Scientist: The binder covers a surface of a bacterial GyrI-like small molecule binding domain-containing protein, where helices rich in aromatic and basic residues lie beside strands and loops.

The target is: MKVDLKKQIPTYAAPHGRFEIVTVPPVRYLAIDGAGDPNTSQSYADALATLYPVAYALKFLSKRELDRDYVVMPLEALWWAADMAAFTAARDKSRWRWTAMIMVPEWIDDAHVDLAMQTVRAKGIAPALAALRVDVLDEGLSVQTLHIGSYDAEGPLLEALHAEFIPEQGLRMTGRHHEIYLSDPRRAAPEKLRTILRQPVERVESNVGARGGVEN

The starting minibinder, 91 residues long, is: MAIERLREILERLGSAKNVRERFIYLMGVLYPLEDAADESEQKRFAREILEILEELARRDGNRPLKSLARRFARVLESEGSKDDLFILIMS

Computed backbone of the complex, before any changes:
Amino acid sequence: MKVDLKKQIPTYAAPHGRFEIVTVPPVRYLAIDGAGDPNTSQSYADALATLYPVAYALKFLSKRELDRDYVVMPLEALWWAADMAAFTAARDKSRWRWTAMIMVPEWIDDAHVDLAMQTVRAKGIAPALAALRVDVLDEGLSVQTLHIGSYDAEGPLLEALHAEFIPEQGLRMTGRHHEIYLSDPRRAAPEKLRTILRQPVERVESNVGARGGVEN
Amino acid sequence: MAIERLREILERLGSAKNVRERFIYLMGVLYPLEDAADESEQKRFAREILEILEELARRDGNRPLKSLARRFARVLESEGSKDDLFILIMS
């Protein structure tokens, strides 16, 4: 019986038209790091052409060896830059750093991943296989929203998130900008693309000493 | 999946502006193949995809669709499992 984990995990859904505050549990990922504009970068294309074959080899290994079939999870990415304006307002993608990743279900261990990588290696494909790792991401308290539209249209929403919502809620950013690419083949036009935008945060503490501040 | 919807997805795959859009549309083609009842049904659907890809590649001179058509054709000529279809096509 095939399970679709994005329907079971609450943080794989987000509201459109508003921001929500959530707690994101630790998640394991197949991950590949890189830099540069995702629209033109060969290293980003190589990362995806590596992640997906390994993710499918893992799915088939799980179905065959563990009797646990599942839907391969969406592509996700972390994004950052030394200057956040290059990311939000200016959208200077040549200065972006990224991690491309696909979630690994919790019943899959490192030995299973090694076998899946061996299967892919034996087929002589996957140009970035040497860079693939399993990583755990523990984002915790986060703000997220659903963006509907092209990736290039995210800028105003990210500006509102970072400059308005987060400060207004007494929060500050901690982790890297996270995107989850929720594809729906029936809604595949660029203006219908669905992307969860997520920003890890922490609450801004007051000057009250019981919270570790200096008492006066 | 209706043939008109499949054709629409393949047309968008061919005109995708970036790698992220390309993989989203490619997933839209592969999901029905994953749900096929057996290998025979999967190969029949894969041949339908190939026919549309070849038509669109020829009509539009589209190199990405031509490359994908070659990949589908290679897998269909192979005696490999349906797992090879997903592993090889997604690379």

How do they meet?

Colleague: Mainly through the binder's second and fifth helices. All structures and binding effects here are computed predictions rather than measurements. Each step makes one or more swaps in the working design, the best so far, and is compared with it.

Scientist: What does R5D do, in the binder's first helix?

Colleague: It is expected to enhance affinity, and it is kept. Arginine lies against target R186 and hydrogen-bonds to its backbone, whereas aspartate has no steady partner. Removing a positive charge beside another may outweigh those lost contacts.

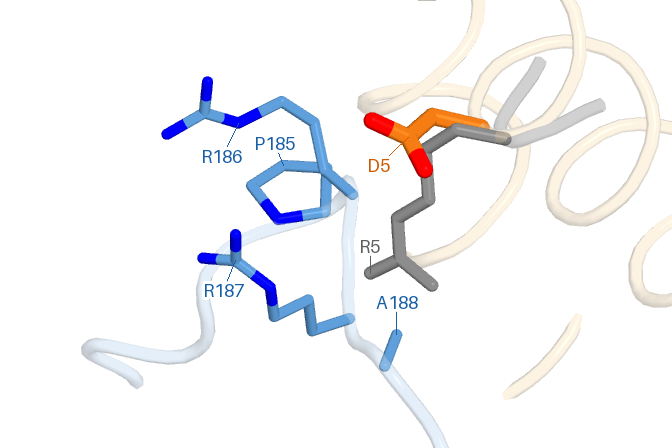
R5D near target R186, with the old side chain gray, the new one orange and target residues blue. Only one of the repeated predictions is pictured each time, with dashes for its possible hydrogen bonds; some don't hold up in repeat predictions, and the text doesn't count them.

Scientist: And E34L, in the second helix?

Colleague: That scores far below the working design. Glutamate forms a salt bridge with target K59 and a backbone hydrogen bond to target K2. With leucine, the binder cannot be placed reliably, which suggests these lysines favor an acidic neighbor.

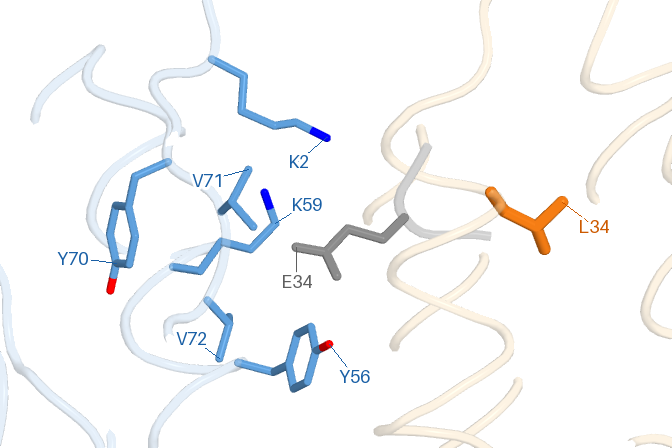
E34L with target K2, Y56 and K59.

Scientist: What about F23I, in the same helix?

Colleague: It is expected to reduce affinity sharply. Both side chains touch target L48 and Y52, so the partners alone don't explain it. A broad ring may fill that space better than a smaller, branched side chain.

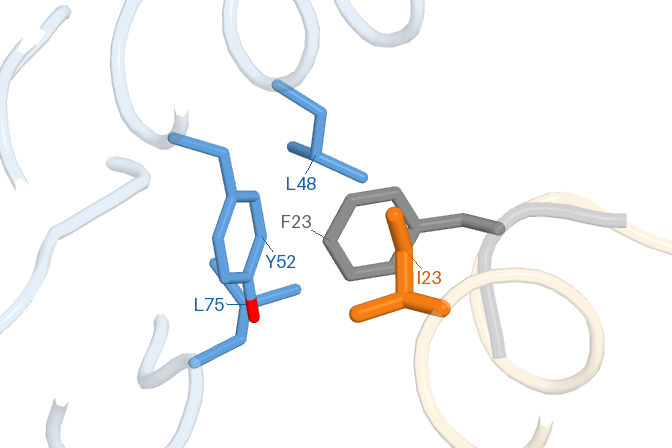
F23I beside target L48, Y52 and L75.

Scientist: How does M1F fare, at the binder's amino terminus?

Colleague: It scores far below the working design. Methionine rests against target R186, while the phenylalanine variant has no dependable binding arrangement. A rigid ring may fit poorly here, but the cause is uncertain.

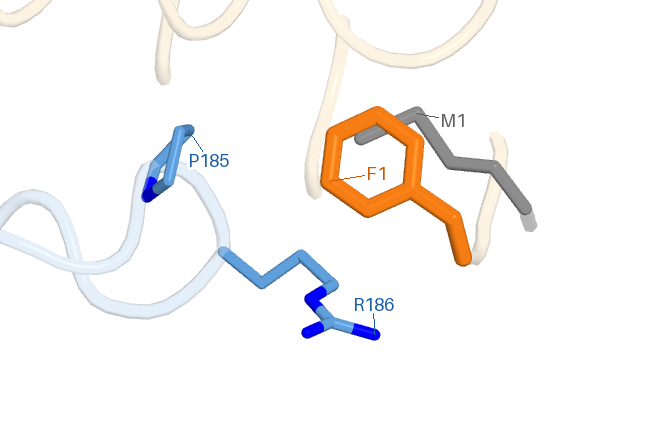
M1F near target P185 and R186.

Scientist: And D84Q, in the fifth helix?

Colleague: This swap is expected to reduce affinity greatly. Aspartate pairs with target K123, and neutral glutamine cannot form that salt bridge. The binder's placement becomes uncertain, so the charge pair may be an anchor.

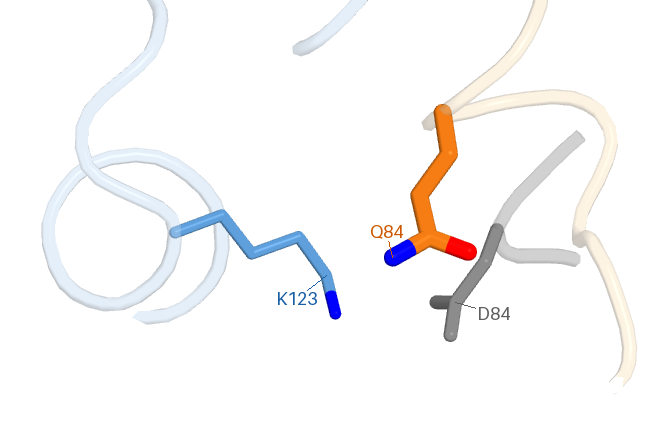
D84Q beside target K123, with the variant laid onto the earlier design's pose.

Scientist: What happens with V19I+M27Q, both in the second helix?

Colleague: The pair scores above the working design, and both swaps carry forward. Valine touches target A45, and the larger isoleucine also reaches Y44. Methionine lies against target Y52 and Y56, while glutamine keeps the Y52 contact, reaches P185 and hydrogen-bonds to Y56.

Fuller packing and an amide suited to a tyrosine hydroxyl could each help, but neither swap is isolated. The gain comes despite binder R20 losing its salt bridge to target E179 and its hydrogen bond to target Y181.

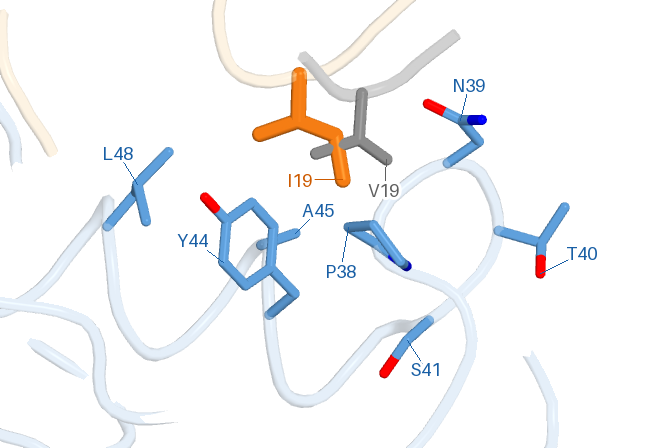
V19I with target N39, Y44, A45 and L48.

Scientist: What does R12Y do, in the first helix?

Colleague: It scores about level, so arginine stays. Arginine touches target A189, and tyrosine spreads across A188, A189 and P190. Contacts elsewhere come and go, and the wider coverage of this target loop brings no clear benefit.

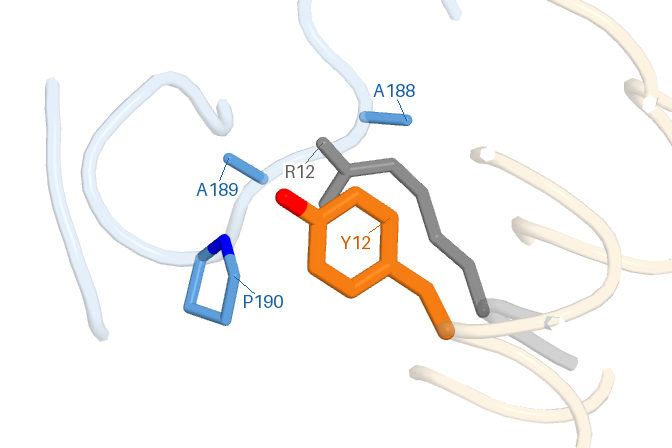
R12Y beside target A188, A189 and P190.

Scientist: And I24H, in the second helix?

Colleague: It is expected to reduce affinity. Isoleucine sits against target P185, and histidine adds S183 and L193, but binder R20 loses its packing against target L75 and Y181. A polar ring may be awkward here, or may unsettle that nearby arginine.

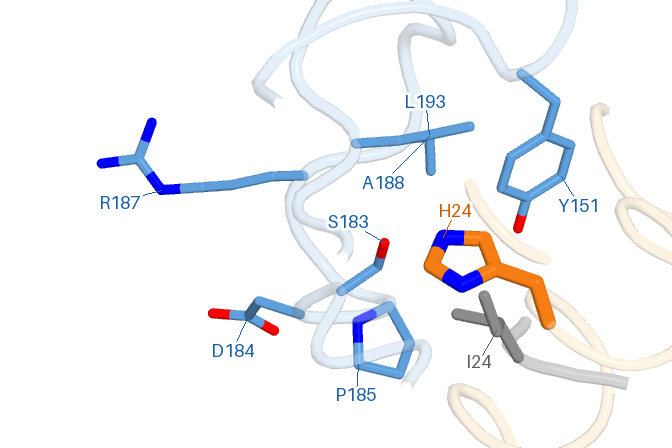
I24H among target S183, P185 and L193.

Scientist: How about F23Y?

Colleague: Tyrosine is expected to enhance affinity and joins the working design. It retains phenylalanine's contacts with target L48 and Y52, though not A49. Elsewhere, binder I19 gains packing against target L48, binder D84 against target K123, and binder I87 against target F60. The hydroxyl shows no hydrogen bond to the target, so the benefit may come from keeping a ring while subtly reseating the binder.

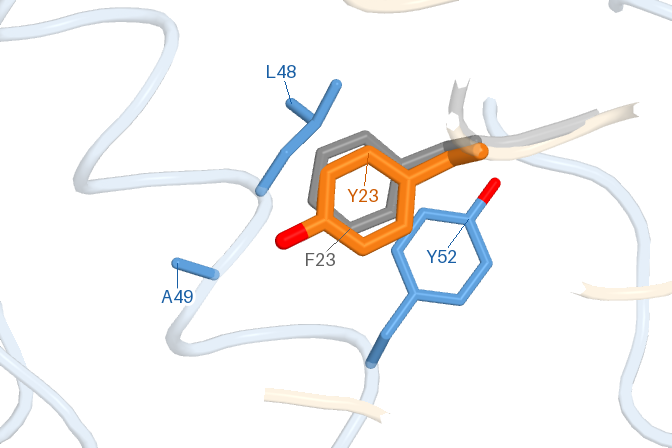
F23Y with target L48, A49 and Y52.

Scientist: What of N18G+K82E, in the loop before the second helix and in the fifth helix?

Colleague: Together they score below the working design. Asparagine leans on target Y151, whereas glycine only grazes target N39. Lysine has no steady partner, while glutamate meets target F60 and forms a salt bridge with R64. The packing of binder D84 on target K123 and binder I87 on target F60 is lost. A looser loop or shifted helix could be responsible, but this step cannot separate them.

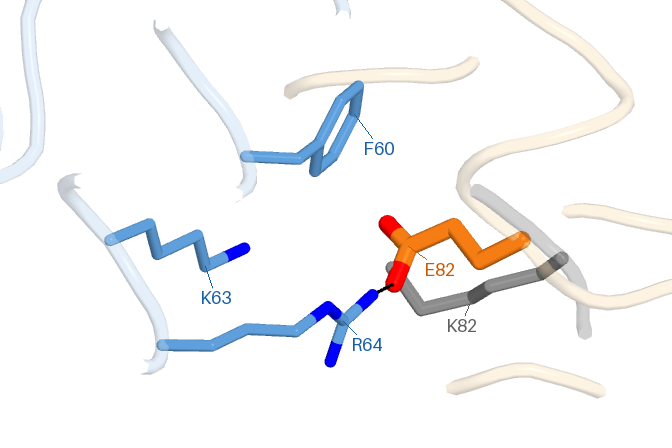
K82E, one of the paired swaps, near target F60, K63 and R64.

Scientist: And D83E, in the fifth helix?

Colleague: It is expected to reduce affinity. Either acid touches target F60 and pairs with R64, but with glutamate, binder I87 loses contact with target P53 and F60. The extra methylene may nudge the helix out of its fit.

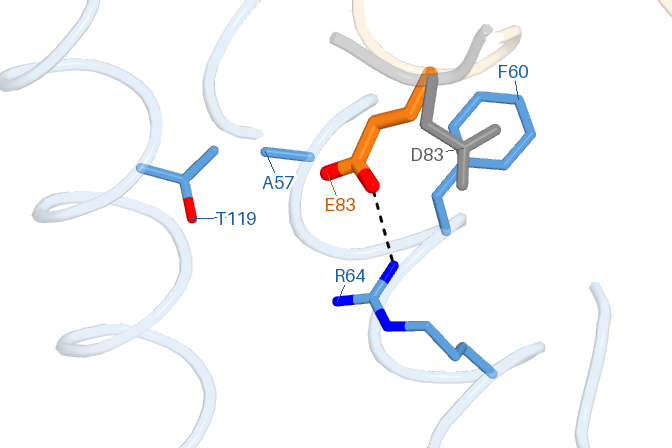
D83E with target A57, F60 and R64.

Scientist: What does S78F+E79L do, in the loop before that helix?

Colleague: The pair scores below the working design. Neither position engages the target steadily, before or after, yet binder D84 and I87 lose some packing. Hydrophobic residues in this loop might disturb the adjoining helix indirectly.

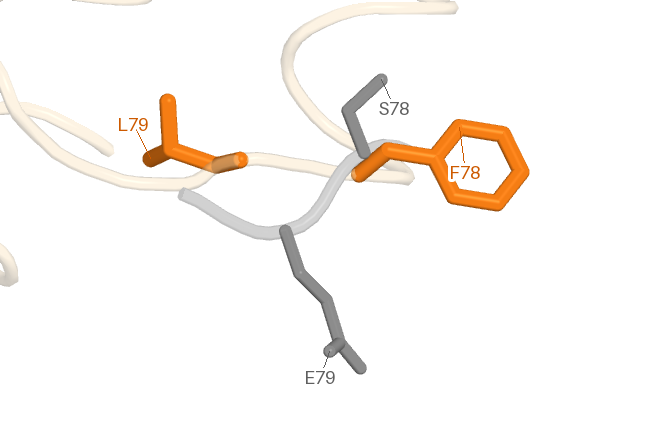
S78F+E79L, with no target residue close enough to be drawn.

Scientist: How does P32V fare, in the second helix?

Colleague: Valine is expected to reduce affinity. It reaches target P185, where proline has no steady contact, but the hydrogen bond from binder Q27 to target Y56 disappears, as does binder R20's packing on target Y44. Proline may shape the helix in a way that suits this surface.

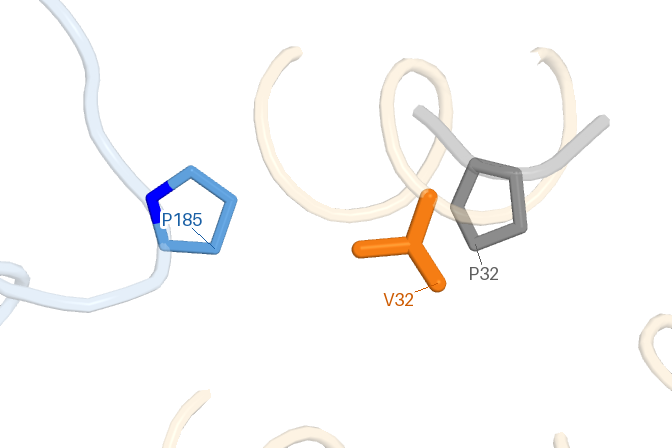
P32V near target P185, with the old binder laid onto the new pose.

Scientist: What about K82E alone?

Colleague: It scores below the working design. Glutamate again gains target F60 and the salt bridge with R64, and again binder D84 and I87 lose packing against target K123 and F60, respectively. The swap is thus unfavorable even without N18G, perhaps because the new charge pair pulls the helix from a better position.

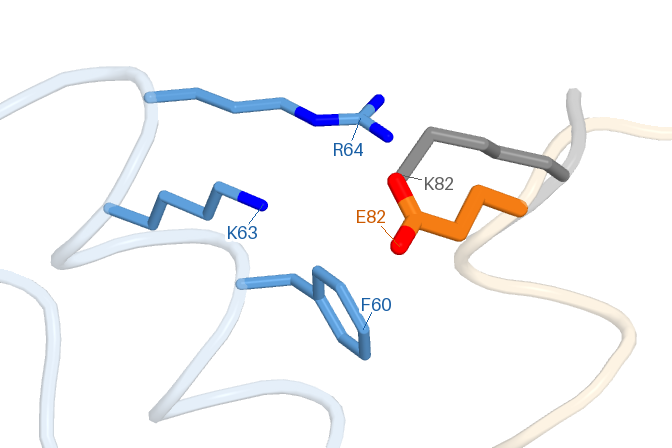
K82E alone, beside target F60, K63 and R64.

Scientist: And P64V, in the fourth helix?

Colleague: Predicted affinity is essentially unchanged, so proline stays. Neither residue has a steady contact with the target, which fits a position away from the interface.

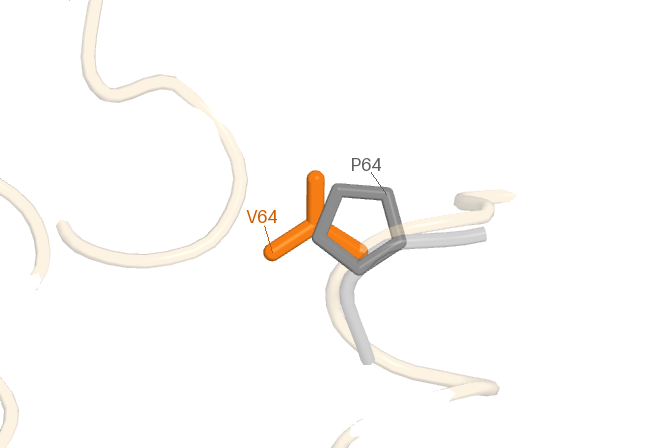
P64V, with no target residue near enough to show.

Scientist: What happens with I24M, in the second helix?

Colleague: It scores about the same, and isoleucine is retained. Both touch target S183 and P185, and methionine extends to A188 and L193. This site seems to tolerate a flexible nonpolar chain better than histidine, without rewarding the extra reach.

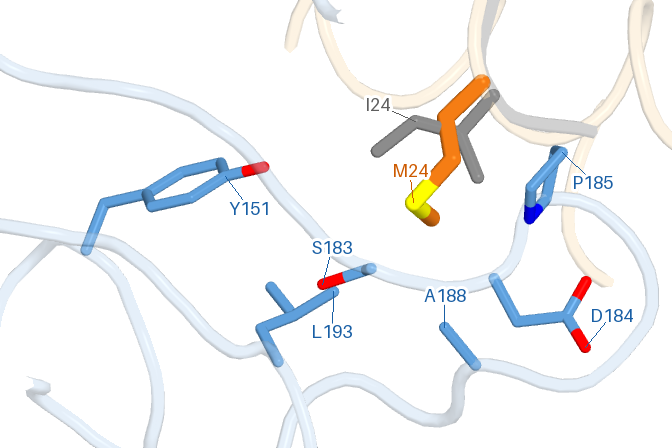
I24M among target S183, P185, A188 and L193.

Scientist: And D84L, in the fifth helix?

Colleague: Leucine is expected to reduce affinity greatly. Aspartate both lies against target K123 and pairs with its charge, whereas the leucine variant yields no trustworthy placement. Since polar glutamine and nonpolar leucine both fare so poorly, the negative charge probably matters, though aspartate's short length may too.

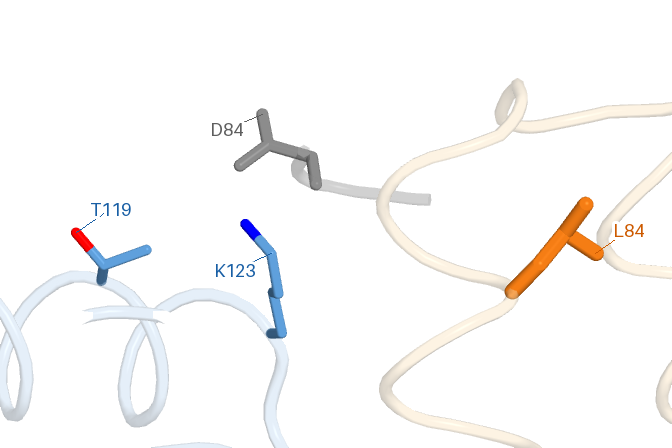
D84L near target T119 and K123, with the variant laid onto the earlier design's pose.

Scientist: Which design comes out best overall?

Colleague: The one carrying R5D+V19I+F23Y+M27Q. It scores far above the starting design, and its interface is predicted with confidence.

Its sequence is: MAIEDLREILERLGSAKNIRERYIYLQGVLYPLEDAADESEQKRFAREILEILEELARRDGNRPLKSLARRFARVLESEGSKDDLFILIMS

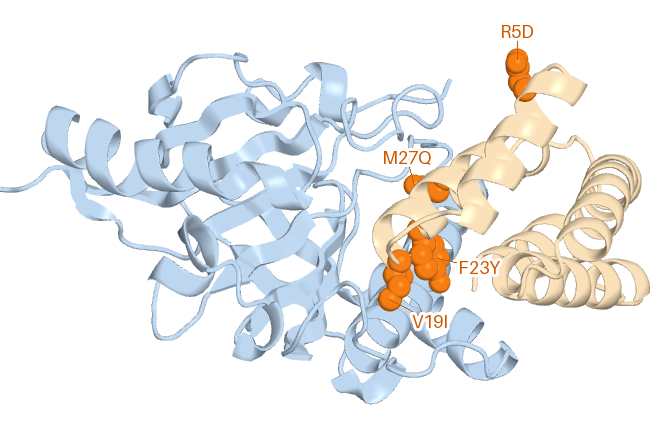
The whole final complex, with the target pale blue, the binder pale orange and the side chains that differ from the start as orange spheres.

Scientist: So what does this target want from a binder?

Colleague: The predictions favor a largely hydrophobic center flanked by well-placed acids. On the binder's second helix, that means an aromatic ring at 23, preferably tyrosine, against target L48 and Y52, and a nonpolar chain at 24 beside target P185. Binder I19 and Q27 are favored as a pair, the first covering target Y44, A45 and L48, the second hydrogen-bonding to target Y56.

Binder R20 hydrogen-bonds to target Y44 and Y181, while binder F86, I87 and M90 cover the target helix from Y52 to F60, although no swap tests those positions.

The favored acids are binder E34 for target K2 and K59, binder D83 for target R64, and binder D84 for target K123. At binder position 5, aspartate is preferred to arginine.

In the binder, the predictions argue against neutralizing E34 or D84, removing the ring at 23, lengthening D83, or placing phenylalanine at 1, histidine at 24, valine at 32 or glutamate at 82. They also disfavor making 78 and 79 hydrophobic together. An added contact, even a salt bridge, is not enough in itself, so each swap is best judged by how the whole interface settles around it.